The starting design is a 63-residue minibinder that lays two helices and their adjoining loops against the strands and loops of its target, a CENP-V/GFA domain-containing protein from Sordariomycetes.

Target sequence: MASVKGSCNCGSITVSLATPPSKTVACHCRNCRRAGGPYSINYVVDESEVKVDDAQNTLNEYEDYKTASGNLARRNFCKACGSPIYTIDITMPGKLLIKASLFDDIVEDRMDVFLDRKIQWSG

Starting binder sequence: QTKAERIFQKMLVASRGHPKLQSMAMKAFYENVDNLSVDILKAVLRKGSDLPEYRELLKEANQ

A model of the two together, with the target as the first chain:
Amino acid sequence: MASVKGSCNCGSITVSLATPPSKTVACHCRNCRRAGGPYSINYVVDESEVKVDDAQNTLNEYEDYKTASGNLARRNFCKACGSPIYTIDITMPGKLLIKASLFDDIVEDRMDVFLDRKIQWSG
Amino acid sequence: QTKAERIFQKMLVASRGHPKLQSMAMKAFYENVDNLSVDILKAVLRKGSDLPEYRELLKEANQ
Repeated sequence: MASVKGSCNCGSITVSLATPPSKTVACHCRNCRRAGGPYSINYVVDESEVKVDDAQNTLNEYEDYKTASGNLARRNFCKACGSPIYTIDITMPGKLLIKASLFDDIVEDRMDVFLDRKIQWSG
Repeated sequence: QTKAERIFQKMLVASRGHPKLQSMAMKAFYENVDNLSVDILKAVLRKGSDLPEYRELLKEANQ
């Protein structure tokens, strides 16, 4: 299976996945909506299978302590264009929640978390 | 939506206010996104069986 590559809006950060997961995960909690739109859509991948290219040093991090799970989420974004890139959940060392929205082709098979918080009109 | 997905959503609602249980459920989910099964969820439900809602969900999972 061929690797896939995505980028932030300004192109300063690119993300390469060796093998894209077969499913995305949509998180409907309030903080993920604020980070991603109607929800945040992610690939859950091992850090070893991800290459993040940040040659222009635009990657920055926000520590989010007020998550629905109660766990610290370290939200990484491009400070030049505002694009969210990935999140680290402190309880899941070695995994990255990569924003699937960075990629032109997004896997259609989807799992949901916090579905009871879904905006009703969102798909 | 599979039976496992339905049970998982109910687990997240039921464990609201119980951060250790919620973290266990989320960890099991993230480790098994591609292969989420009722059996995986039962293990978490058993560990949280002091919560009455988890005991009810375990009965549902066994059906």

Every structure here is computed, and every verdict on binding is a prediction drawn from a modeled interface, with nothing measured.

On the binder's first helix, F8 and L12 rest on target V113, while Q9 hydrogen-bonds to the backbone nearby. On the second, M26 covers target V113 and F114, F29 meets target V25, M111 and V113, and Y30 sits against target V44, M92 and L97. Each candidate makes one or more replacements in the reference, the best binder so far, and is compared with it.

Would Q9Y count as an affinity-maturing change? No, it is predicted to erode affinity. Binder Q9 hydrogen-bonds to the backbone of target D112 and L115 and leans on L115. The tyrosine candidate has no reliable modeled placement, so we can only infer that a rigid ring cannot stand in for the amide.

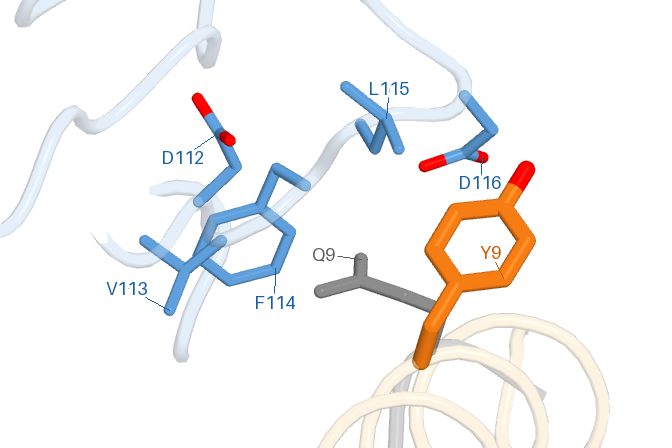
Q9Y beside target D112 through D116, with the old side chain in gray, the new one in orange and target residues in blue. Dashes in these pictures mark polar contacts in a single prediction; a bond that most other predictions lack is treated as absent in the text.

Does a candidate with F8Y and Q22R bind less or more avidly than the reference? Less avidly, by prediction. In the reference, binder F8 touches target V113, and Q22, on the second helix, touches target F114. The candidate's position is too uncertain to show new contacts. A hydroxyl or a charge could be unwelcome on these nonpolar surfaces, but this pair cannot separate their effects.

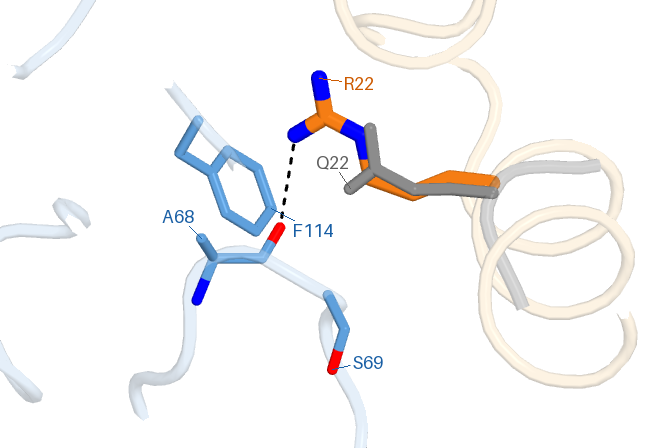
Q22R near target A68, S69 and F114.

Is it true that Y30E would impair recognition of the target? True, recognition is expected to suffer. The ring of binder Y30 covers the hydrophobic patch of target V44, M92 and L97, and no dependable complex emerges with glutamate. Probably it covers less surface and brings a charge that is costly to bury.

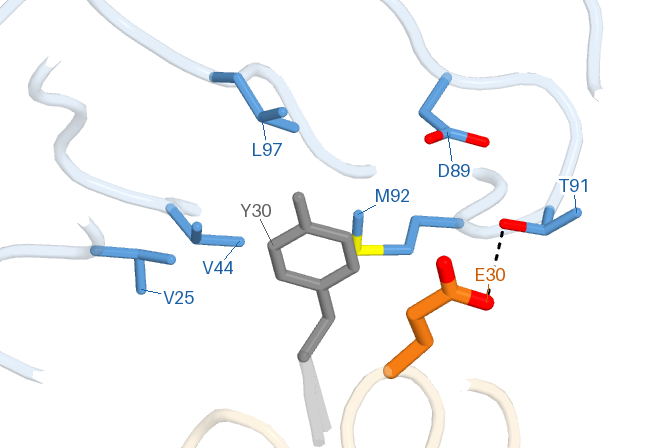
Y30E among target V25, V44, D89, T91, M92 and L97.

Suppose L36T is swapped in. Would that be an upgrade for binding? No, a predicted downgrade. Binder L36 reaches target M111 from the loop after the second helix. The candidate cannot be placed with confidence, but the shorter, more polar threonine is plausibly a poorer partner for methionine.

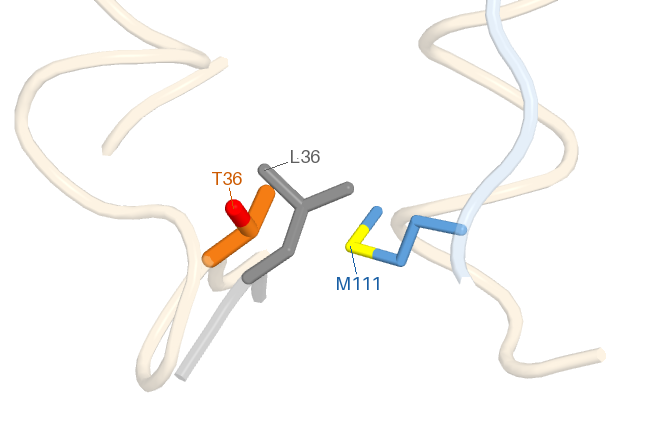
L36T next to target M111.

Would Q9W with L12Y mature affinity? No, computed affinity falls. Binder Q9 bonds to the target backbone, and L12, a helical turn away, fits against target V113 and F114. With both replaced, the model settles on no trustworthy arrangement. The large aromatics may crowd this face of the helix, though neither can be blamed alone.

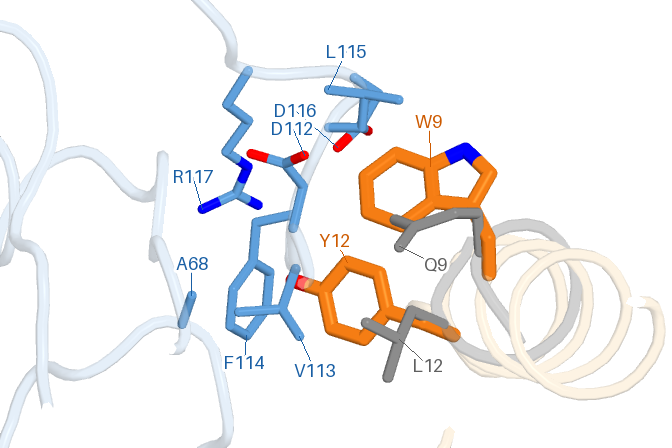
Q9W and L12Y with target A68 and D112 through R117.

Given F8R and Q22M together, does the binder hold the target less or more avidly? About equally avidly in the prediction, so the reference stays. Binder R8 gives up the ring's contact with target V113, but lies along target M111 and hydrogen-bonds to the backbone of D112. Binder M22 keeps target F114 and adds S69.

Elsewhere, binder Y30 gains target V25, while binder E5 loses target M111 and binder F29 loses target V25 and V113. The gains and losses appear to cancel.

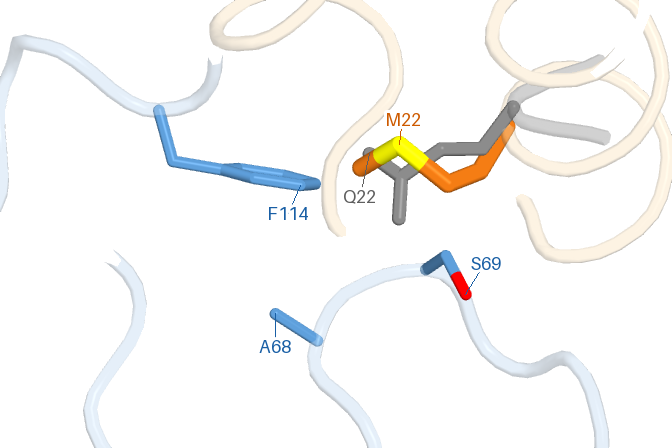
Q22M near target A68, S69 and F114.

Q9M would impair recognition: true or false? True, according to the model. Methionine is about as long as glutamine but cannot reproduce its hydrogen bonds to the backbone of target D112 and L115. No convincing placement is found, yet the result suggests that matching size is not enough at binder position 9.

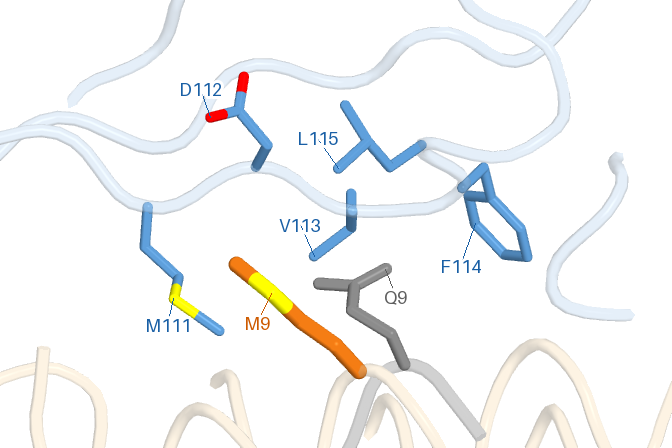
Q9M beside target M111 through L115.

Would swapping in M26F upgrade binding? No, it is a computed downgrade. Binder M26 lies across target V113 and F114, and how the candidate would sit remains unresolved. Since both side chains are hydrophobic, shape is the likely issue: methionine can bend into spaces that a flat ring cannot enter.

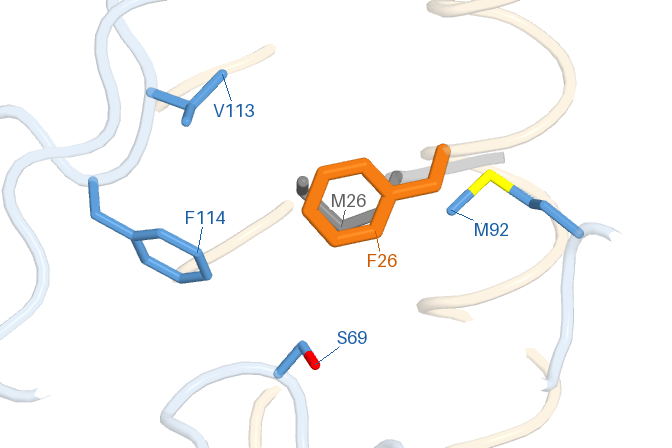
M26F among target S69, M92, V113 and F114.

Would Q9N with Q22I be considered affinity-maturing? Yes, predicted affinity rises greatly, and this candidate becomes the reference. Binder N9 keeps the hydrogen bonds to the backbone of target D112 and L115, still leans on L115, and also bonds to the backbone of F114. Binder I22 rests on target A68 and S69, where glutamine rested on F114. Binder E31 gains target M92, while binder V33 and D34 let go of target V25 and S22, respectively.

The shorter amide may match the backbone's spacing better, and isoleucine may suit the small residues of the neighboring target loop. Neither replacement is tried alone, so the credit belongs to the pair.

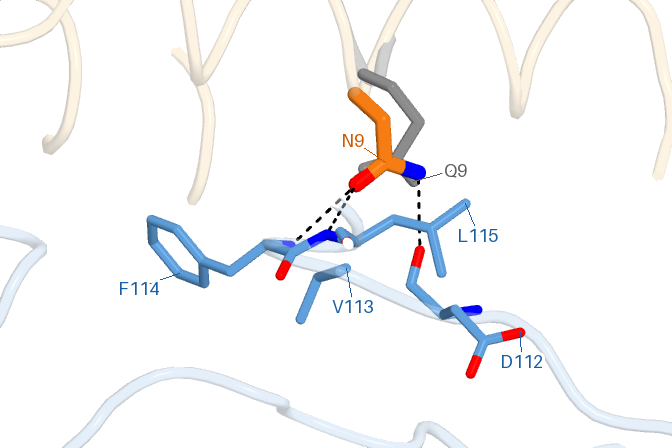
Q9N beside target D112, V113, F114 and L115.

Does the L36F candidate bind less or more avidly than this reference? More avidly, the model predicts, and L36F is carried forward. Binder F36 meets target M111 just as leucine did. Binder V33 regains target V25, binder E31 leaves target M92, and binder E5 bonds to the backbone of target D112, although this brings like charges close. Aromatic rings pair well with methionine, and a broader nonpolar surface would explain why phenylalanine helps where threonine hurts.

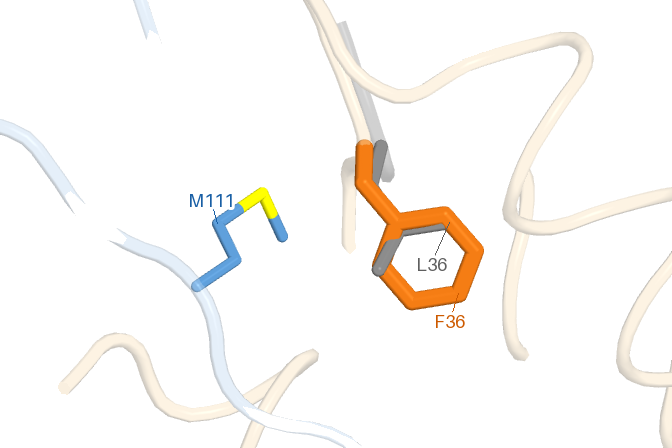
L36F next to target M111.

Is it fair to say that P19L would impair recognition? Yes, predicted recognition is far poorer. Binder P19, at the start of the second helix, touches target S69, whereas leucine touches target G70. Binder I22 loses target A68, and binder E5 loses its bond to target D112. Proline's ring may set the start of the helix against this loop, though the contact changes alone hardly explain so large a drop.

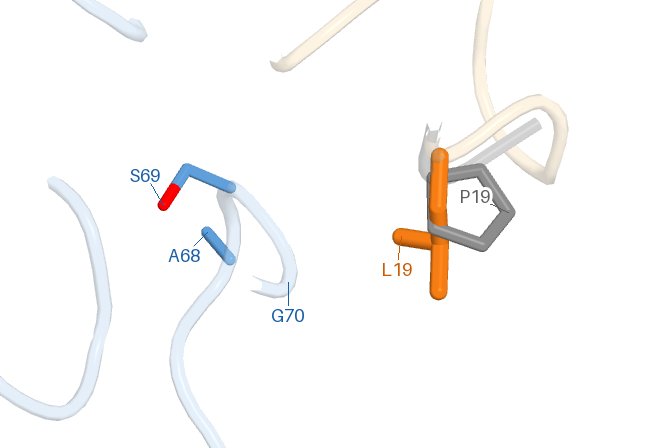
P19L near target A68, S69 and G70.

Suppose the binder takes R16K. Is that an upgrade? No, more of a wash in predicted binding, and arginine stays. From the loop between the helices, binder R16 forms a salt bridge with target D116 but also sits near the positive charge of target R117. Lysine makes no lasting contact, so an attraction and a repulsion may disappear together.

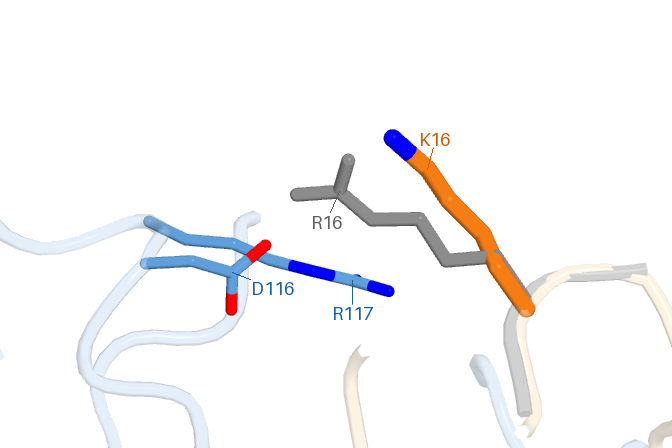
R16K with target D116 and R117.

Would F29V be an affinity-maturing replacement? Yes, modeled affinity improves, and the candidate becomes the reference. Binder V29 still reaches target V25, M111 and V113. Around it, binder F8 gains target M111, binder K27 gains target M92, and binder E5 trades its contact with target D112 for a salt bridge to target K23. Binder P19 slips off target S69. A compact side chain seems to fill this spot while letting both helices settle more favorably.

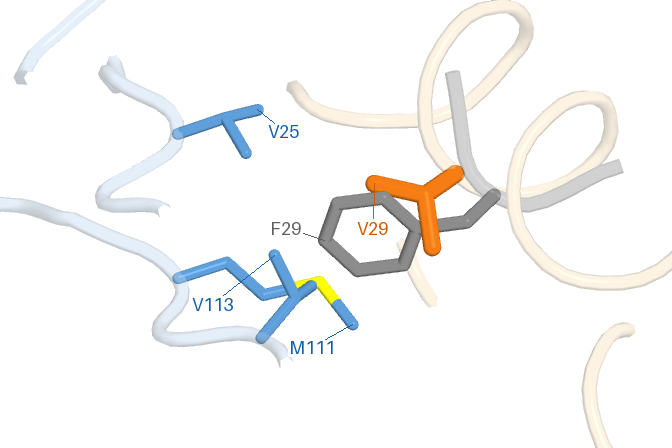
F29V among target V25, M111 and V113.

With V29M, is the target bound less or more avidly? Less avidly, as computed. Binder M29 retains target V25 and M111 but misses V113. Binder F8, I22 and M26 also lose their respective contacts with target M111, F114 and V113. Like phenylalanine, methionine is larger than valine and may prop its neighbors away from the surface.

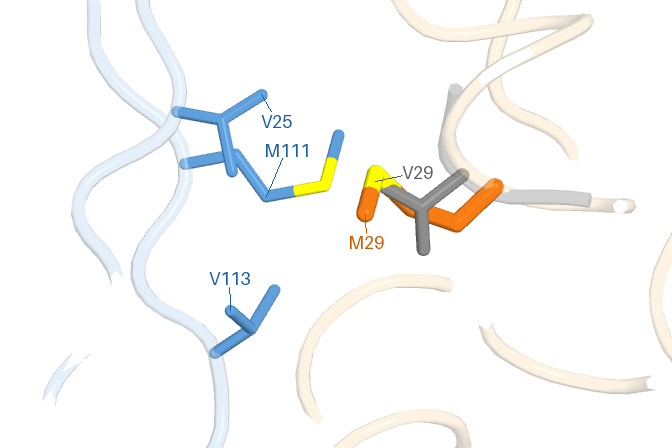
V29M among target V25, M111 and V113.

F8Y by itself would impair recognition: is that true? True, predicted binding weakens. Both rings lie against target M111 and V113, so the contacts do not explain the difference. One possibility is that the added hydroxyl loses access to water without finding a hydrogen-bond partner.

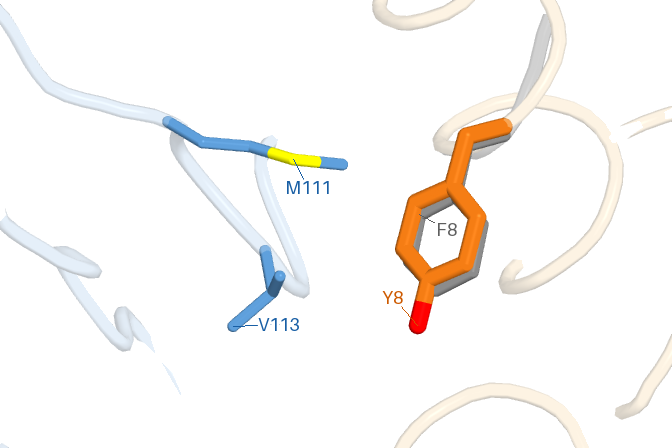
F8Y beside target M111 and V113.

If D34N is swapped in, is binding upgraded? No, the prediction is a wash, and aspartate stays. In the binder's loop, N34 preserves the hydrogen bond to target S22 and adds another to the backbone of target K23. A bond at the edge of an interface may bring little because water can serve equally well.

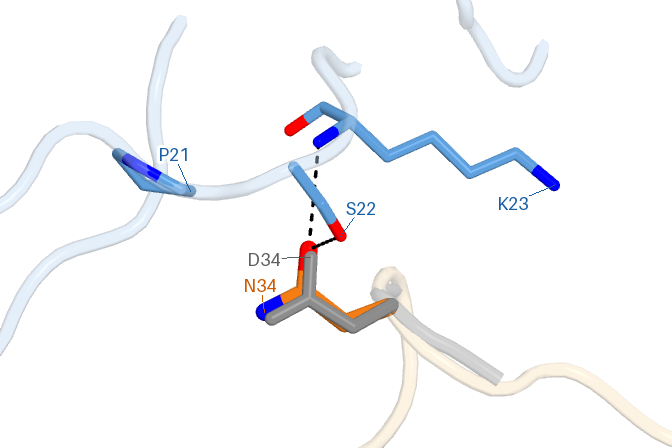
D34N near target P21, S22 and K23.

Would K27Q mature affinity? No, expected affinity stays flat, and lysine is kept. On the second helix, binder K27 hydrogen-bonds to the backbone of target T91 and lies against M92. Glutamine touches both without that bond, and binder P19 returns to target S69. This looks like an even exchange, with no apparent need for the charge.

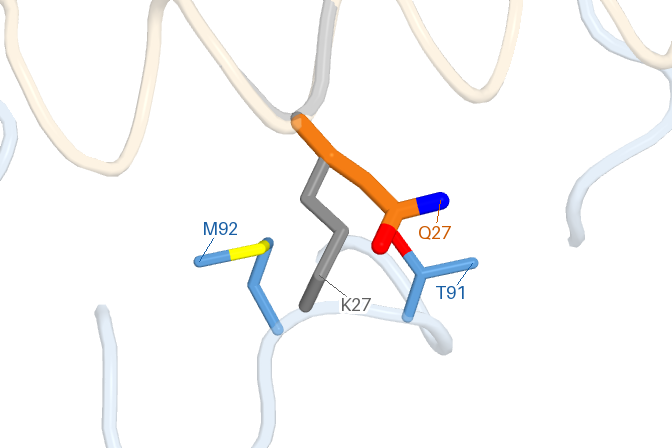
K27Q beside target T91 and M92.

The best design overall carries Q9N, Q22I, F29V and L36F. Its interface is modeled with confidence, and it is predicted to bind far better than the starting design.

Final binder sequence: QTKAERIFNKMLVASRGHPKLISMAMKAVYENVDNFSVDILKAVLRKGSDLPEYRELLKEANQ

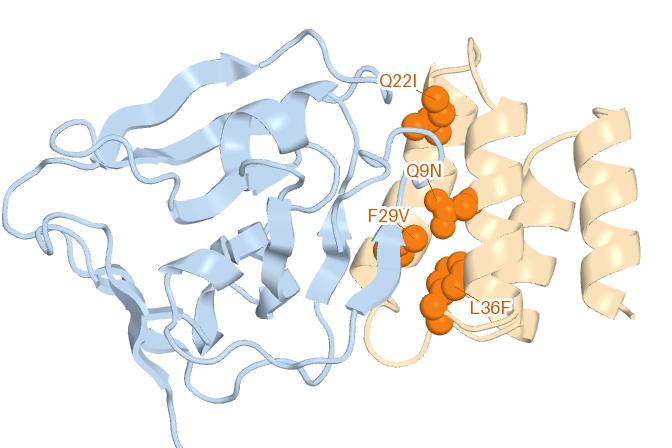
The whole final complex, with the target in pale blue, the binder in pale orange and the side chains that differ from the start as orange spheres.

The predictions favor a binder that covers the nonpolar surface of target V25, M111, V113 and F114 while hydrogen-bonding to the backbone from target D112 to L115. At binder position 9 they favor an amide over aromatics or methionine, with the best result from asparagine paired with isoleucine at 22. Hydrophobic size is best chosen site by site on the binder: compact valine at 29, flexible methionine at 26, phenylalanine at 8 and 36, and tyrosine at 30 over target V44, M92 and L97.

Binder positions 16, 27 and 34 tolerate the polar alternatives tried, with no predicted gain. The replacements to avoid are a negative charge at 30, a small polar side chain at 36, a ring at 26, tyrosine at 8, extra bulk at 29 and, above all, leucine in place of the proline at 19.